Target, a DUF2917 domain-containing protein from unclassified Rhizobacter: MNTTDLHPAAISLRKGQIHRIRHGTGQRIEALNGCLWVTIDNDLRDVFVSPGEGFSIDRDADTLVSAMADSSFVVLEPL
Starting binder, a nanobody: QVQLVESGGGLVQAGDSLRVSCAGSGFFFSLRVMGWFRQAPGKEREFVASIFRNGRTDYADSVRGRFTISRDNAESMMYLQMNSLKPEDTAVYYCAAFTPPRSGSLDESNFEYWGQGTQVTVSS

The two are predicted to dock like this:
């Protein structure tokens, strides 16, 4: 019986909404639908995550996950 | 002191093309997400296009396929090539900039710097 959640619950954002991750180093963002714009404080990258793609947070600063379209994603804990 | 200066606006006929430009000074241009907004008489200012630091672009549905945003970081310039212009494109066009990640949205309230605008008029 598969009683343990094998993946975290999806987070849904409407276009233009944001989700903040504090202390996220090592966590991985994986897009399920839509398109995500991921930025990290004091980091120059504009990271776009499409369905089936992911981004592993590699800086110890606030991360913003912004919906470029109605989107859903999961945040996976480090192993 | 930060300045954004638009140029290239004018009067054109429906179906024509026009290119507007934005010159930036007083800041590190390459560190900014840049955008174009427009405001028609009696309407709220609306998003037109943006170009991110990595060169990715985003467009309002009303202009997608007709307008092309670009940037030249070496010259601190941003451009908007407007093709197949329609009378409903008549507006004052504003150049704008912000520094992520102050906000994760392209809402106009998140843009820190604004130009004075350039008028584009499309007659039928």
């Amino acid at each position: 019986m598969n009683t343990t959640d094998l993946h975290p619950a999806a987070i849904s954002l409407r276009k233009g909404q944001i989700h903040r991750i504090r202390h996220g180093t090592g966590q991985r963002i994986e897009a399920l639908n839509g398109c995500l714009w991921v930025t990290i404080d004091n980091d120059l990258r504009d990271v776009f995550v499409s369905p089936g793609e992911g981004f592993s947070i590699d800086r110890d600063a606030d991360t913003l996950v912004s919906a470029m379209a109605d989107s859903s994603f999961v945040v996976l804990e480090p192993l | 002191q930060v300045q954004l200066v638009e140029s290239g606006g004018g009067l054109v006929q429906a179906g024509d093309s026009l290119r507007v430009s934005c010159a930036g000074s007083g800041f590190f241009f390459s560190l900014r997400v840049m955008g174009w907004f427009r405001q028609a008489p009696g309407k709220e200012r609306e998003f037109v296009a943006s170009i991110f630091r990595n060169g990715r672009t985003d467009y309002a549905d009303s202009v997608r396929g007709r307008f092309t945003i670009s940037r030249d970081n070496a010259e601190s310039m941003m451009y908007l090539q407007m093709n197949s212009l329609k009378p409903e494109d008549t507006a004052v066009y504003y150049c704008a900039a912000f520094t992520p990640p102050r906000s994760g949205s392209l809402d106009e309230s998140n843009f820190e710097y604004w130009g004075q605008g350039t008028q584009v008029t499309v007659s039928s």

Residues are numbered sequentially along each chain shown. Nothing here rests on measured binding: structures and effects alike are computed.

The site on the target is a patch of strands and loops. W37 and F48 give it an aromatic, greasy center, with L64 and M68 nearby. Around them lie acidic residues, D41, D46 and D62, while K15 and R20 add positive charge.

The starting nanobody is modelled to meet this patch with all three of its variable loops. From CDR1, L31 touches target L44 and V33 touches W37. From CDR2, F52 covers W37, D46, F48 and M68, while R53 forms a salt bridge with D46. From CDR3, F98 and P100 sit against W37, P101 reaches T39, I40, D41 and L64, and S105 meets G16. Each mutant below is compared with the working design, the best one so far.

Mutant 1: L31I and S105E

The interaction between the target and the L31I, S105E variant is predicted to suffer badly, so the starting binder remains the working design. L31 had rested against target L44, and S105 against G16. The model finds no reliable placement for either replacement. Isoleucine is a mild swap and glutamate adds bulk and charge, but the pair was made together, so neither can be blamed alone.

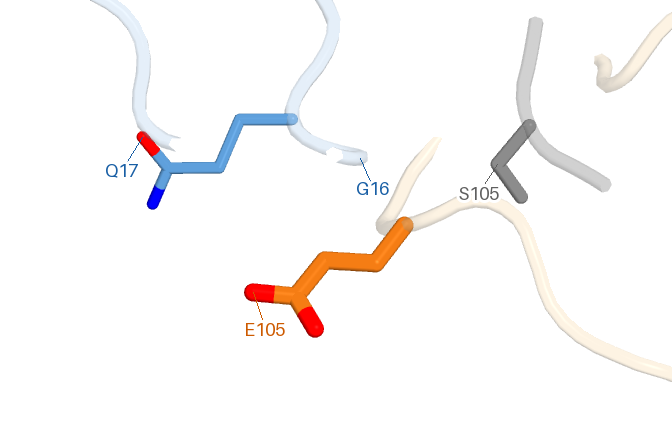
Close-up of the S105E edit laid onto the earlier design's pose, with the old side chain gray, the new one orange and target residues G16 and Q17 blue. Here and below, any dashes link polar atoms that lie close in one sampled model; the text goes by what most predictions agree on, which may be fewer bonds.

Mutant 2: F29S

The F29S change is predicted to hurt binding, and the working design stays as it was. F29 is in CDR1 and has no steady contact with the target, so no lost contact explains the result. One possible reason is that a large greasy side chain supports the binder's own loop, which a small polar serine would do less well.

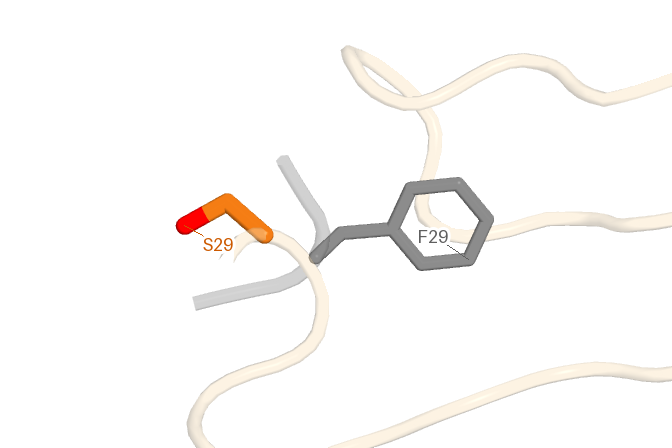
Close-up of the F29S edit, where no target residue is close enough to be drawn.

Mutant 3: F52S

Once F52S is made, the binder is expected to grip the target much more loosely than the working design does, so the edit is dropped. In CDR2, F52 lies across target W37, D46, F48 and M68. With serine there, the modelled pose is no longer trustworthy. The likely reason is size: serine is too small and polar to replace a broad aromatic ring on a greasy patch.

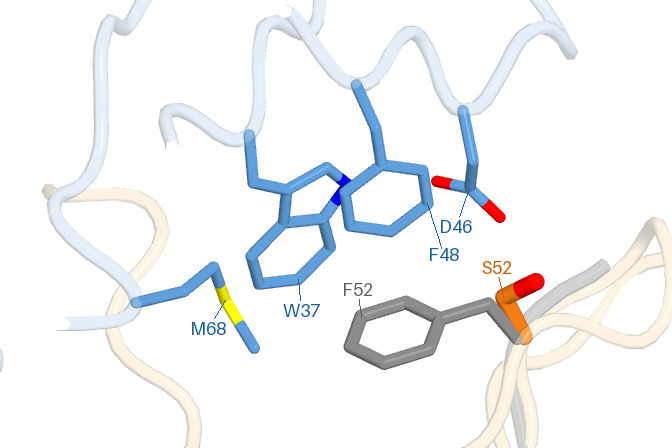
Close-up of the F52S edit laid onto the earlier design's pose, with target residues W37, D46, F48 and M68.

Mutant 4: R56M, P100T and G104S

Per the model, R56M, P100T and G104S together probably lower affinity for the target sharply, and the working design is kept. Before the edits, R56 lay against target F48, P100 against W37, and the backbone of G104 hydrogen-bonded to S66. None of these contacts can be placed with confidence afterward. Three edits changed at once, so the cause can't be assigned.

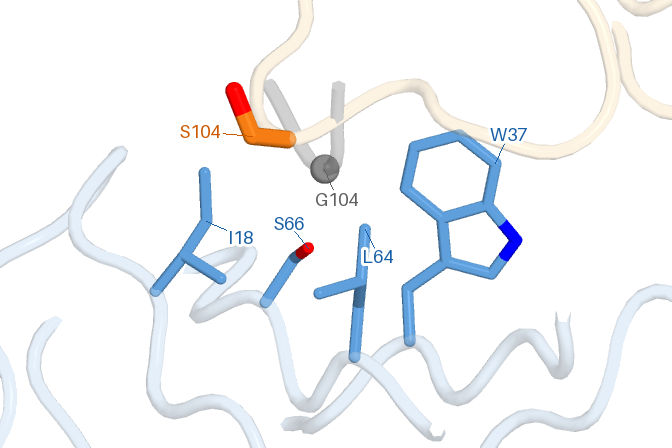
Close-up of the G104S edit, with target residues I18, W37, L64 and S66.

Mutant 5: L31A and D58E

What L31A and D58E produce, where the target is concerned, is tighter predicted binding, and both edits enter the working design. A31 keeps only a faint touch on target L44, where leucine had a fuller contact. In CDR2, E58 still meets M68, as D58 did. Glutamate has the same charge and a longer side chain, but the contacts don't show which edit helps.

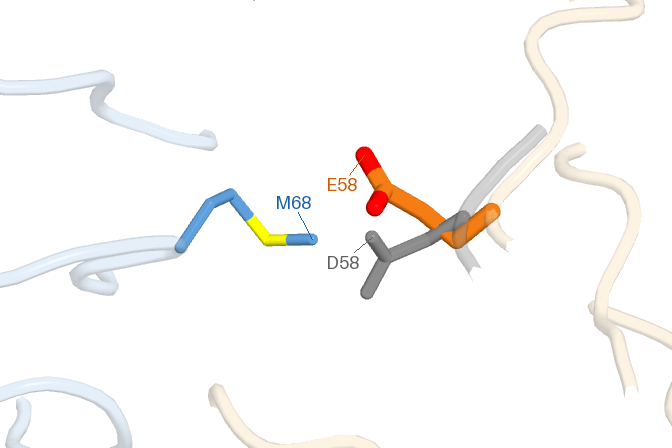
Close-up of the D58E edit, with target residue M68.

Mutant 6: F29S and P100R

The interaction between the target and the F29S, P100R variant is predicted to be about unaffected, so neither edit is carried forward. P100 had touched target W37 and T39. R100 instead reaches D41 and L64 and forms a salt bridge with D41, a natural match of opposite charges. The pose also shifts: the binder's R32 gains contacts with W37, T39 and D43, while R53 loses its hydrogen bonds to the backbone of L44 and R45. These gains and losses may offset each other.

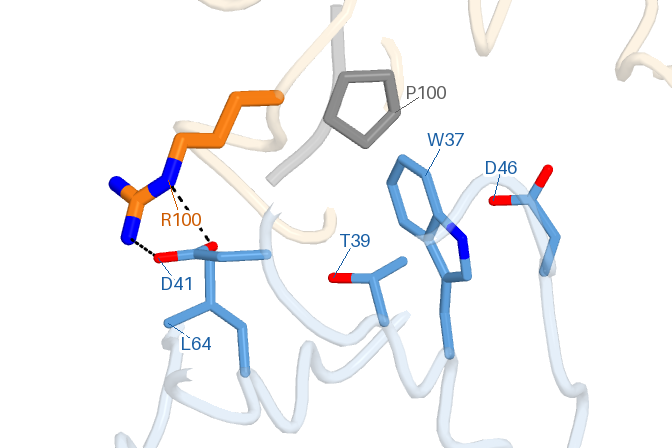
Close-up of the P100R edit, with target residues W37, T39, D41, D46 and L64.

Mutant 7: F52W, R53K and S103R

The F52W, R53K and S103R change is predicted to hurt binding badly, and the working design stands. F52 had covered the W37 and F48 patch, R53 had held D46 by a salt bridge, and S103, in CDR3, had made only slight contact with the target. The model can't settle any of the three new side chains. Lysine keeps the positive charge and tryptophan the aromaticity, so the contacts alone don't say which edit does the damage.

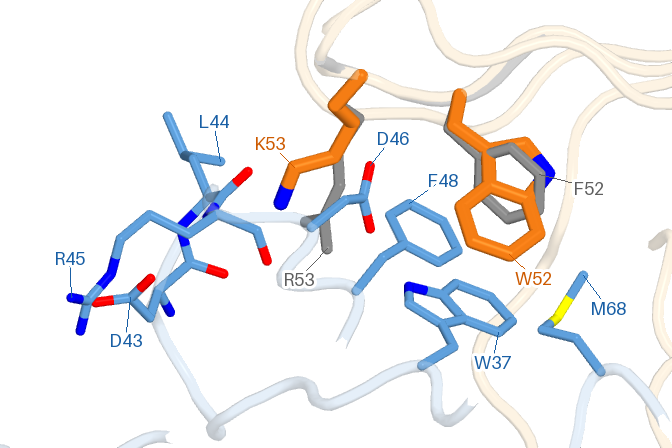
Close-up of the R53K and F52W edits laid onto the earlier design's pose, with target residues including W37, L44, D46, F48 and M68.

Mutant 8: F52Y and S105D

Once F52Y and S105D are made, the binder is expected to hold the target far more loosely than the working design does, so both are dropped. Y52 keeps all of F52's contacts, with W37, D46, F48 and M68. D105 has only a trace of S105's contact with G16, and P101 loses I40. These changes look small beside the predicted drop, and the two edits can't be separated.

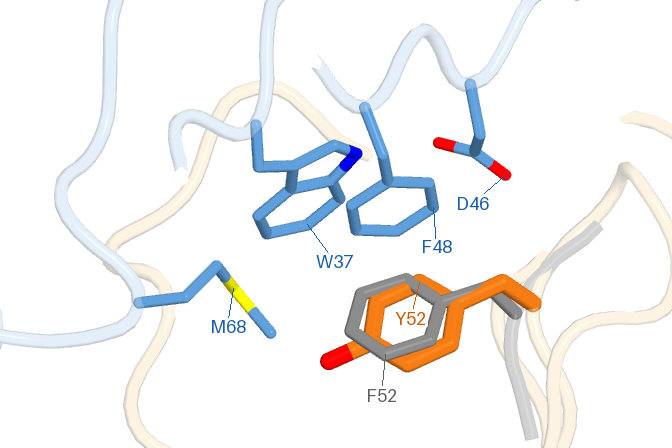
Close-up of the F52Y edit, with target residues W37, D46, F48 and M68.

Mutant 9: A31L, P100R and S105T

Per the model, A31L, P100R and S105T together probably boost affinity for the target, and all three join the working design. L31 regains its fuller contact with target L44. R100 forms salt bridges with D41 and D62, though it also sits near the like-charged R20. T105 now meets K15 rather than G16, and the backbones of G104 and target G16 hydrogen-bond. In exchange, V33 loses W37, and R53 loses its bonds to the backbone of L44 and R45. Opposite charges plausibly favor R100, but the credit belongs to the set.

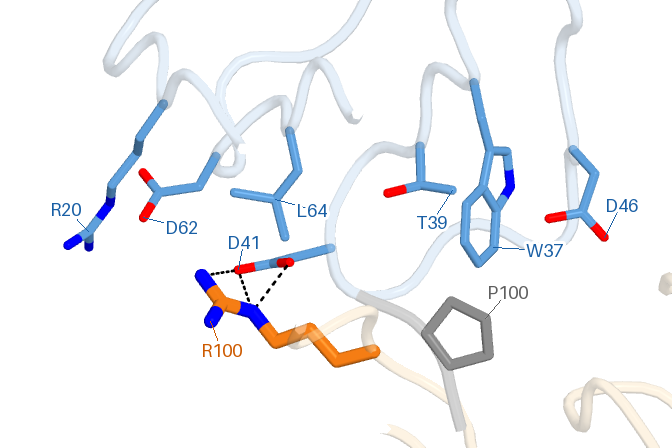
Close-up of the P100R edit, with target residues including R20, D41, D62 and L64.

Mutant 10: M34V

What M34V produces, where the target is concerned, is tighter predicted binding, and the edit joins the working design. Residue 34 is in CDR1 and has no steady target contact either before or after. The contacts therefore don't explain the gain; any effect is presumably indirect, through the binder itself.

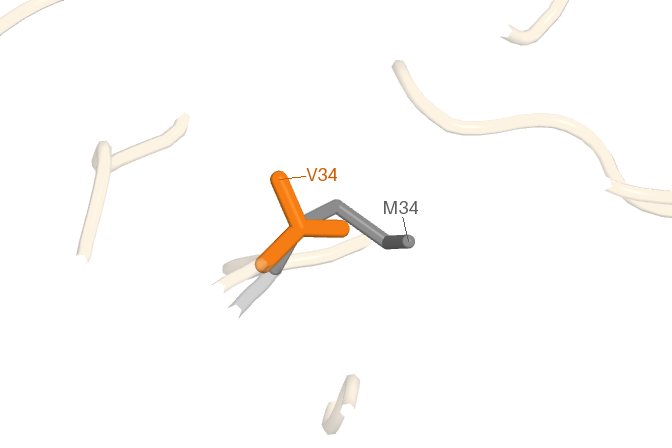
Close-up of the M34V edit, where no target residue is close enough to be drawn.

Mutant 11: L106K

The interaction between the target and the L106K variant is predicted to suffer badly, and the working design is unchanged. In CDR3, L106 sits against target W37. K106 gets no dependable placement. A charged side chain is probably a poor substitute for a greasy one beside that aromatic ring.

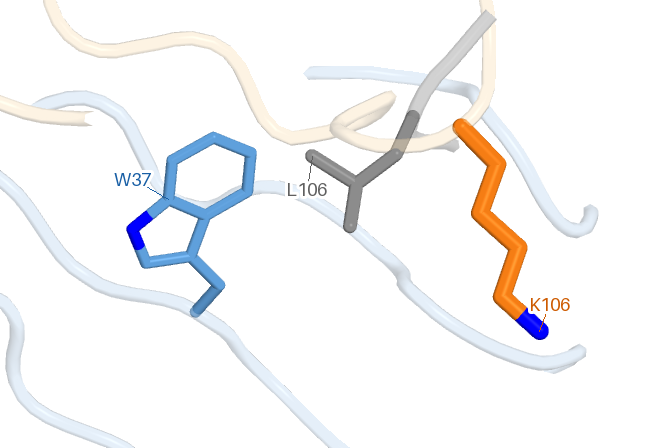
Close-up of the L106K edit laid onto the earlier design's pose, with target residue W37.

Mutant 12: F98W

The F98W change is predicted to hurt binding badly, so F98 stays. Both the old phenylalanine and the new tryptophan lie against target W37, so the listed contact survives and doesn't explain the loss. Tryptophan is larger, and the space available in CDR3 may not suit it.

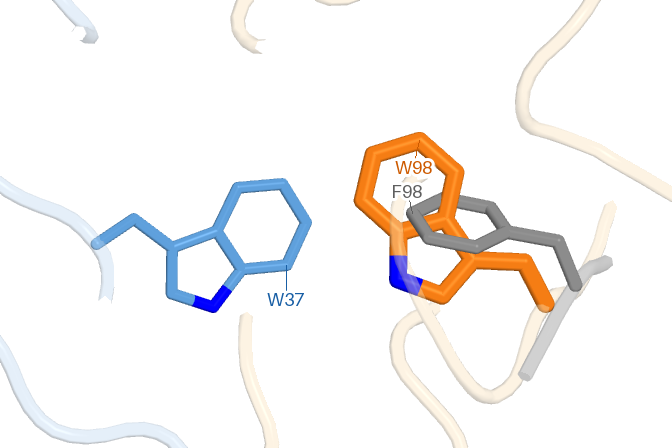
Close-up of the F98W edit, with target residue W37.

Mutant 13: F52V, R56G and S103G

Once F52V, R56G and S103G are made, the binder is expected to grip the target much more loosely than the working design does, and none is kept. F52 had covered W37, D46 and F48, R56 had also touched F48, and S103 had made marginal contacts. No replacement has a trustworthy pose. All three edits remove side-chain bulk, which may matter here, but their shares can't be told apart.

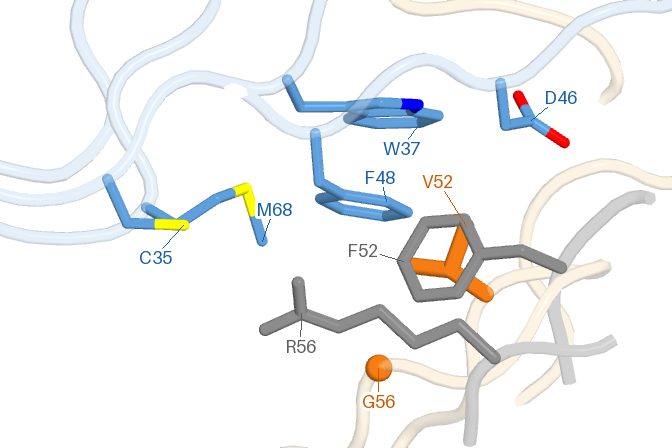
Close-up of the F52V and R56G edits, with target residues C35, W37, D46, F48 and M68.

Mutant 14: P101A

Per the model, P101A probably lowers affinity for the target sharply, and P101 is retained. This CDR3 proline had touched W37 and T39; the smaller alanine keeps only W37. Its neighbor R100 also loses its packing against D41 and L64. The likely reason is that alanine fills less space and leaves this stretch of loop less well held.

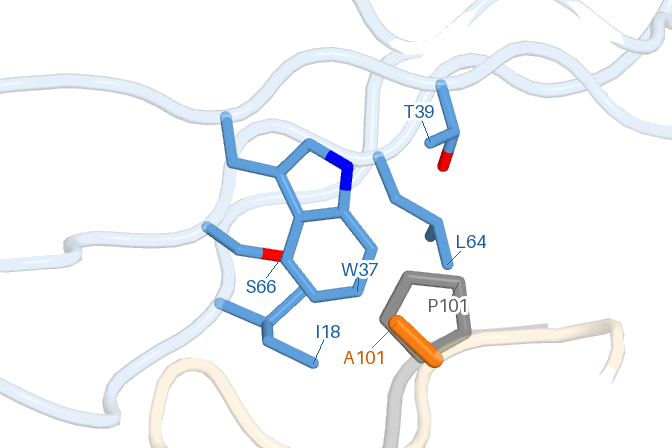
Close-up of the P101A edit, with target residues I18, W37, T39, L64 and S66.

Mutant 15: F98Y and G104S

What F98Y and G104S produce, where the target is concerned, is much weaker predicted binding, so the working design stands. Y98 still meets W37, while the backbone hydrogen bond at residue 104 moves from target G16 to I18. V33, F52 and R100 each gain a contact, but P101 loses T39 and T105 loses K15. The loop seems to have resettled, and the two edits can't be judged separately.

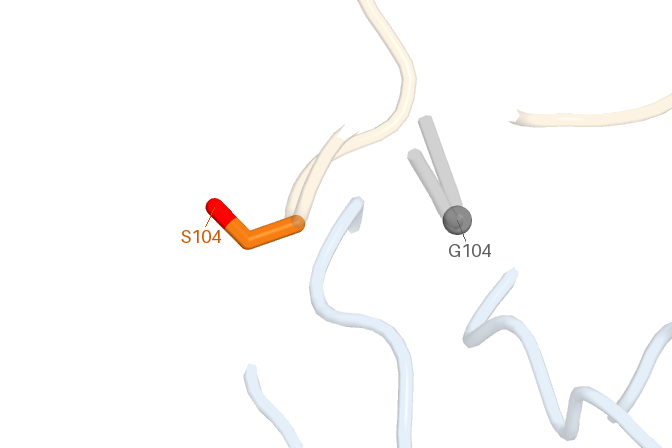
Close-up of the G104S edit with the old binder laid onto the new pose, where no target residue is close enough to be drawn.

Mutant 16: R56L

The interaction between the target and the R56L variant is predicted to suffer, and R56 is kept. L56 still rests against target F48, so that contact isn't what is lost. Instead, nearby N54 loses its hydrogen bond to the backbone of D46, and E58 loses M68. Replacing a long charged side chain with a shorter greasy one may disturb its CDR2 neighbors.

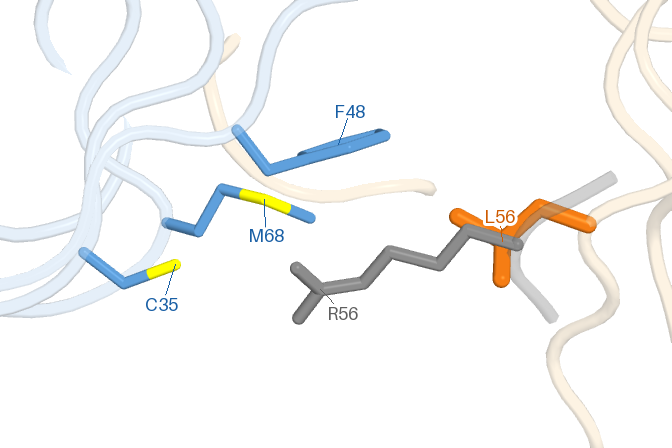
Close-up of the R56L edit, with target residues C35, F48 and M68.

Mutant 17: F52E and R53L

The F52E and R53L change is predicted to hurt binding badly, and neither edit is carried forward. F52 had covered W37, D46 and F48, and R53 had paired with D46. Neither new side chain can be placed with confidence. Together they put a negative charge near acidic D46 and remove the positive one that had answered it, a plausible reason for the loss.

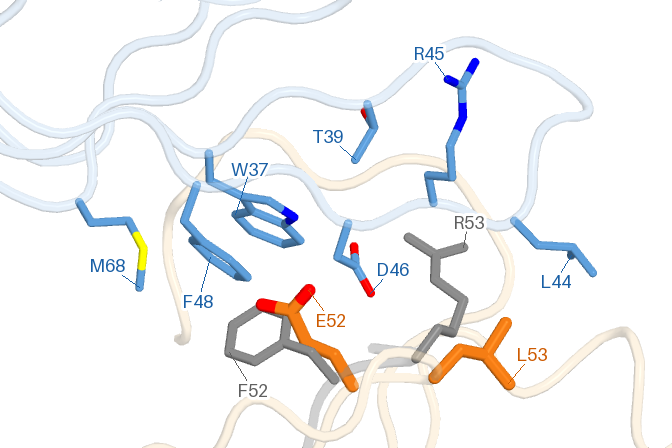
Close-up of the R53L and F52E edits laid onto the earlier design's pose, with target residues including W37, L44, D46 and F48.

Mutant 18: R53Y

Once R53Y is made, the binder is expected to hold the target far more loosely than the working design does, so R53 remains. Y53 still touches L44 but loses every contact with D46, including the salt bridge. N54 and E58 lose target contacts too. Tyrosine has no positive charge to offer D46, which probably accounts for much of the drop.

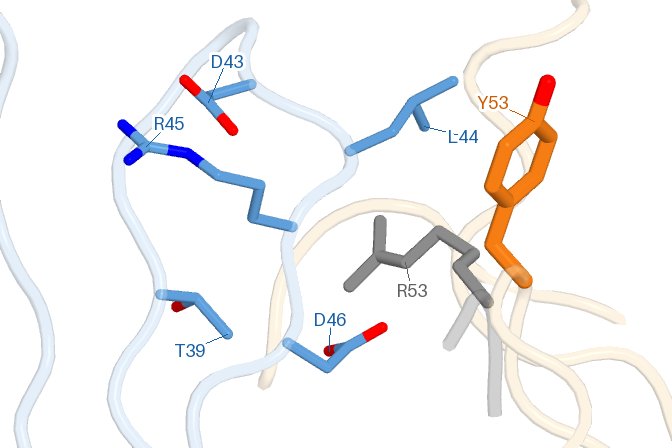
Close-up of the R53Y edit, with target residues T39, D43, L44, R45 and D46.

The best design

The overall best is the working design formed at mutant 10. It differs from the starting binder by M34V, D58E, P100R and S105T, with L31 back to its original leucine, and it is predicted to bind far better than the start.

Final binder: QVQLVESGGGLVQAGDSLRVSCAGSGFFFSLRVVGWFRQAPGKEREFVASIFRNGRTEYADSVRGRFTISRDNAESMMYLQMNSLKPEDTAVYYCAAFTRPRSGTLDESNFEYWGQGTQVTVSS

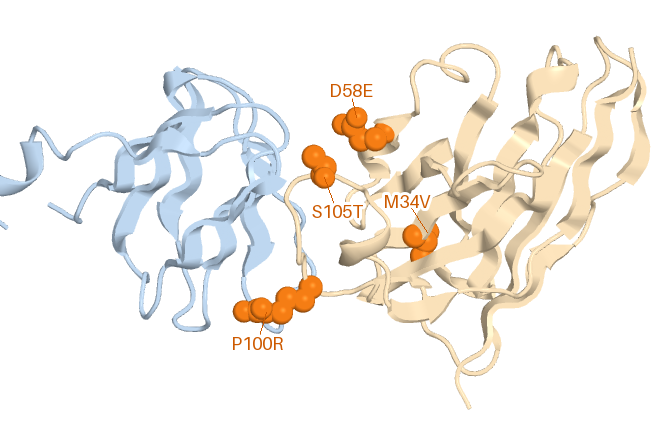
The whole final complex, with the target pale blue, the binder pale orange and the side chains that differ from the start shown as orange spheres.

What this target wants from a binder

The predictions favor a greasy, well-shaped center. F52 should stay phenylalanine: serine alone is costly, and every other replacement also fares badly, though always alongside other edits. F98 belongs against W37; tryptophan fails there alone, and tyrosine fails with a partner edit. L106 should stay greasy rather than charged, and P101 should not be trimmed to alanine.

Around that center, positive charge suits the acidic rim. R53 pairs with D46, and losing that charge to tyrosine is costly; lysine is unresolved, since it was tried only with other edits. R100 pairs with D41 and appears in one neutral and one improved combination, so it is promising but not proven alone. R56 is better kept than changed to leucine.

Other positions call for more caution. E58 and T105 belong to improved sets, but neither was isolated. Acidic residues at 105 and serine at G104 appear only in losing combinations. Position 31 accepts leucine or alanine in improved designs. Finally, residues that don't touch the target still count: M34V helps and F29S hurts when made alone, so the predictions favor attending to the binder's own framework of support as well as its contacts.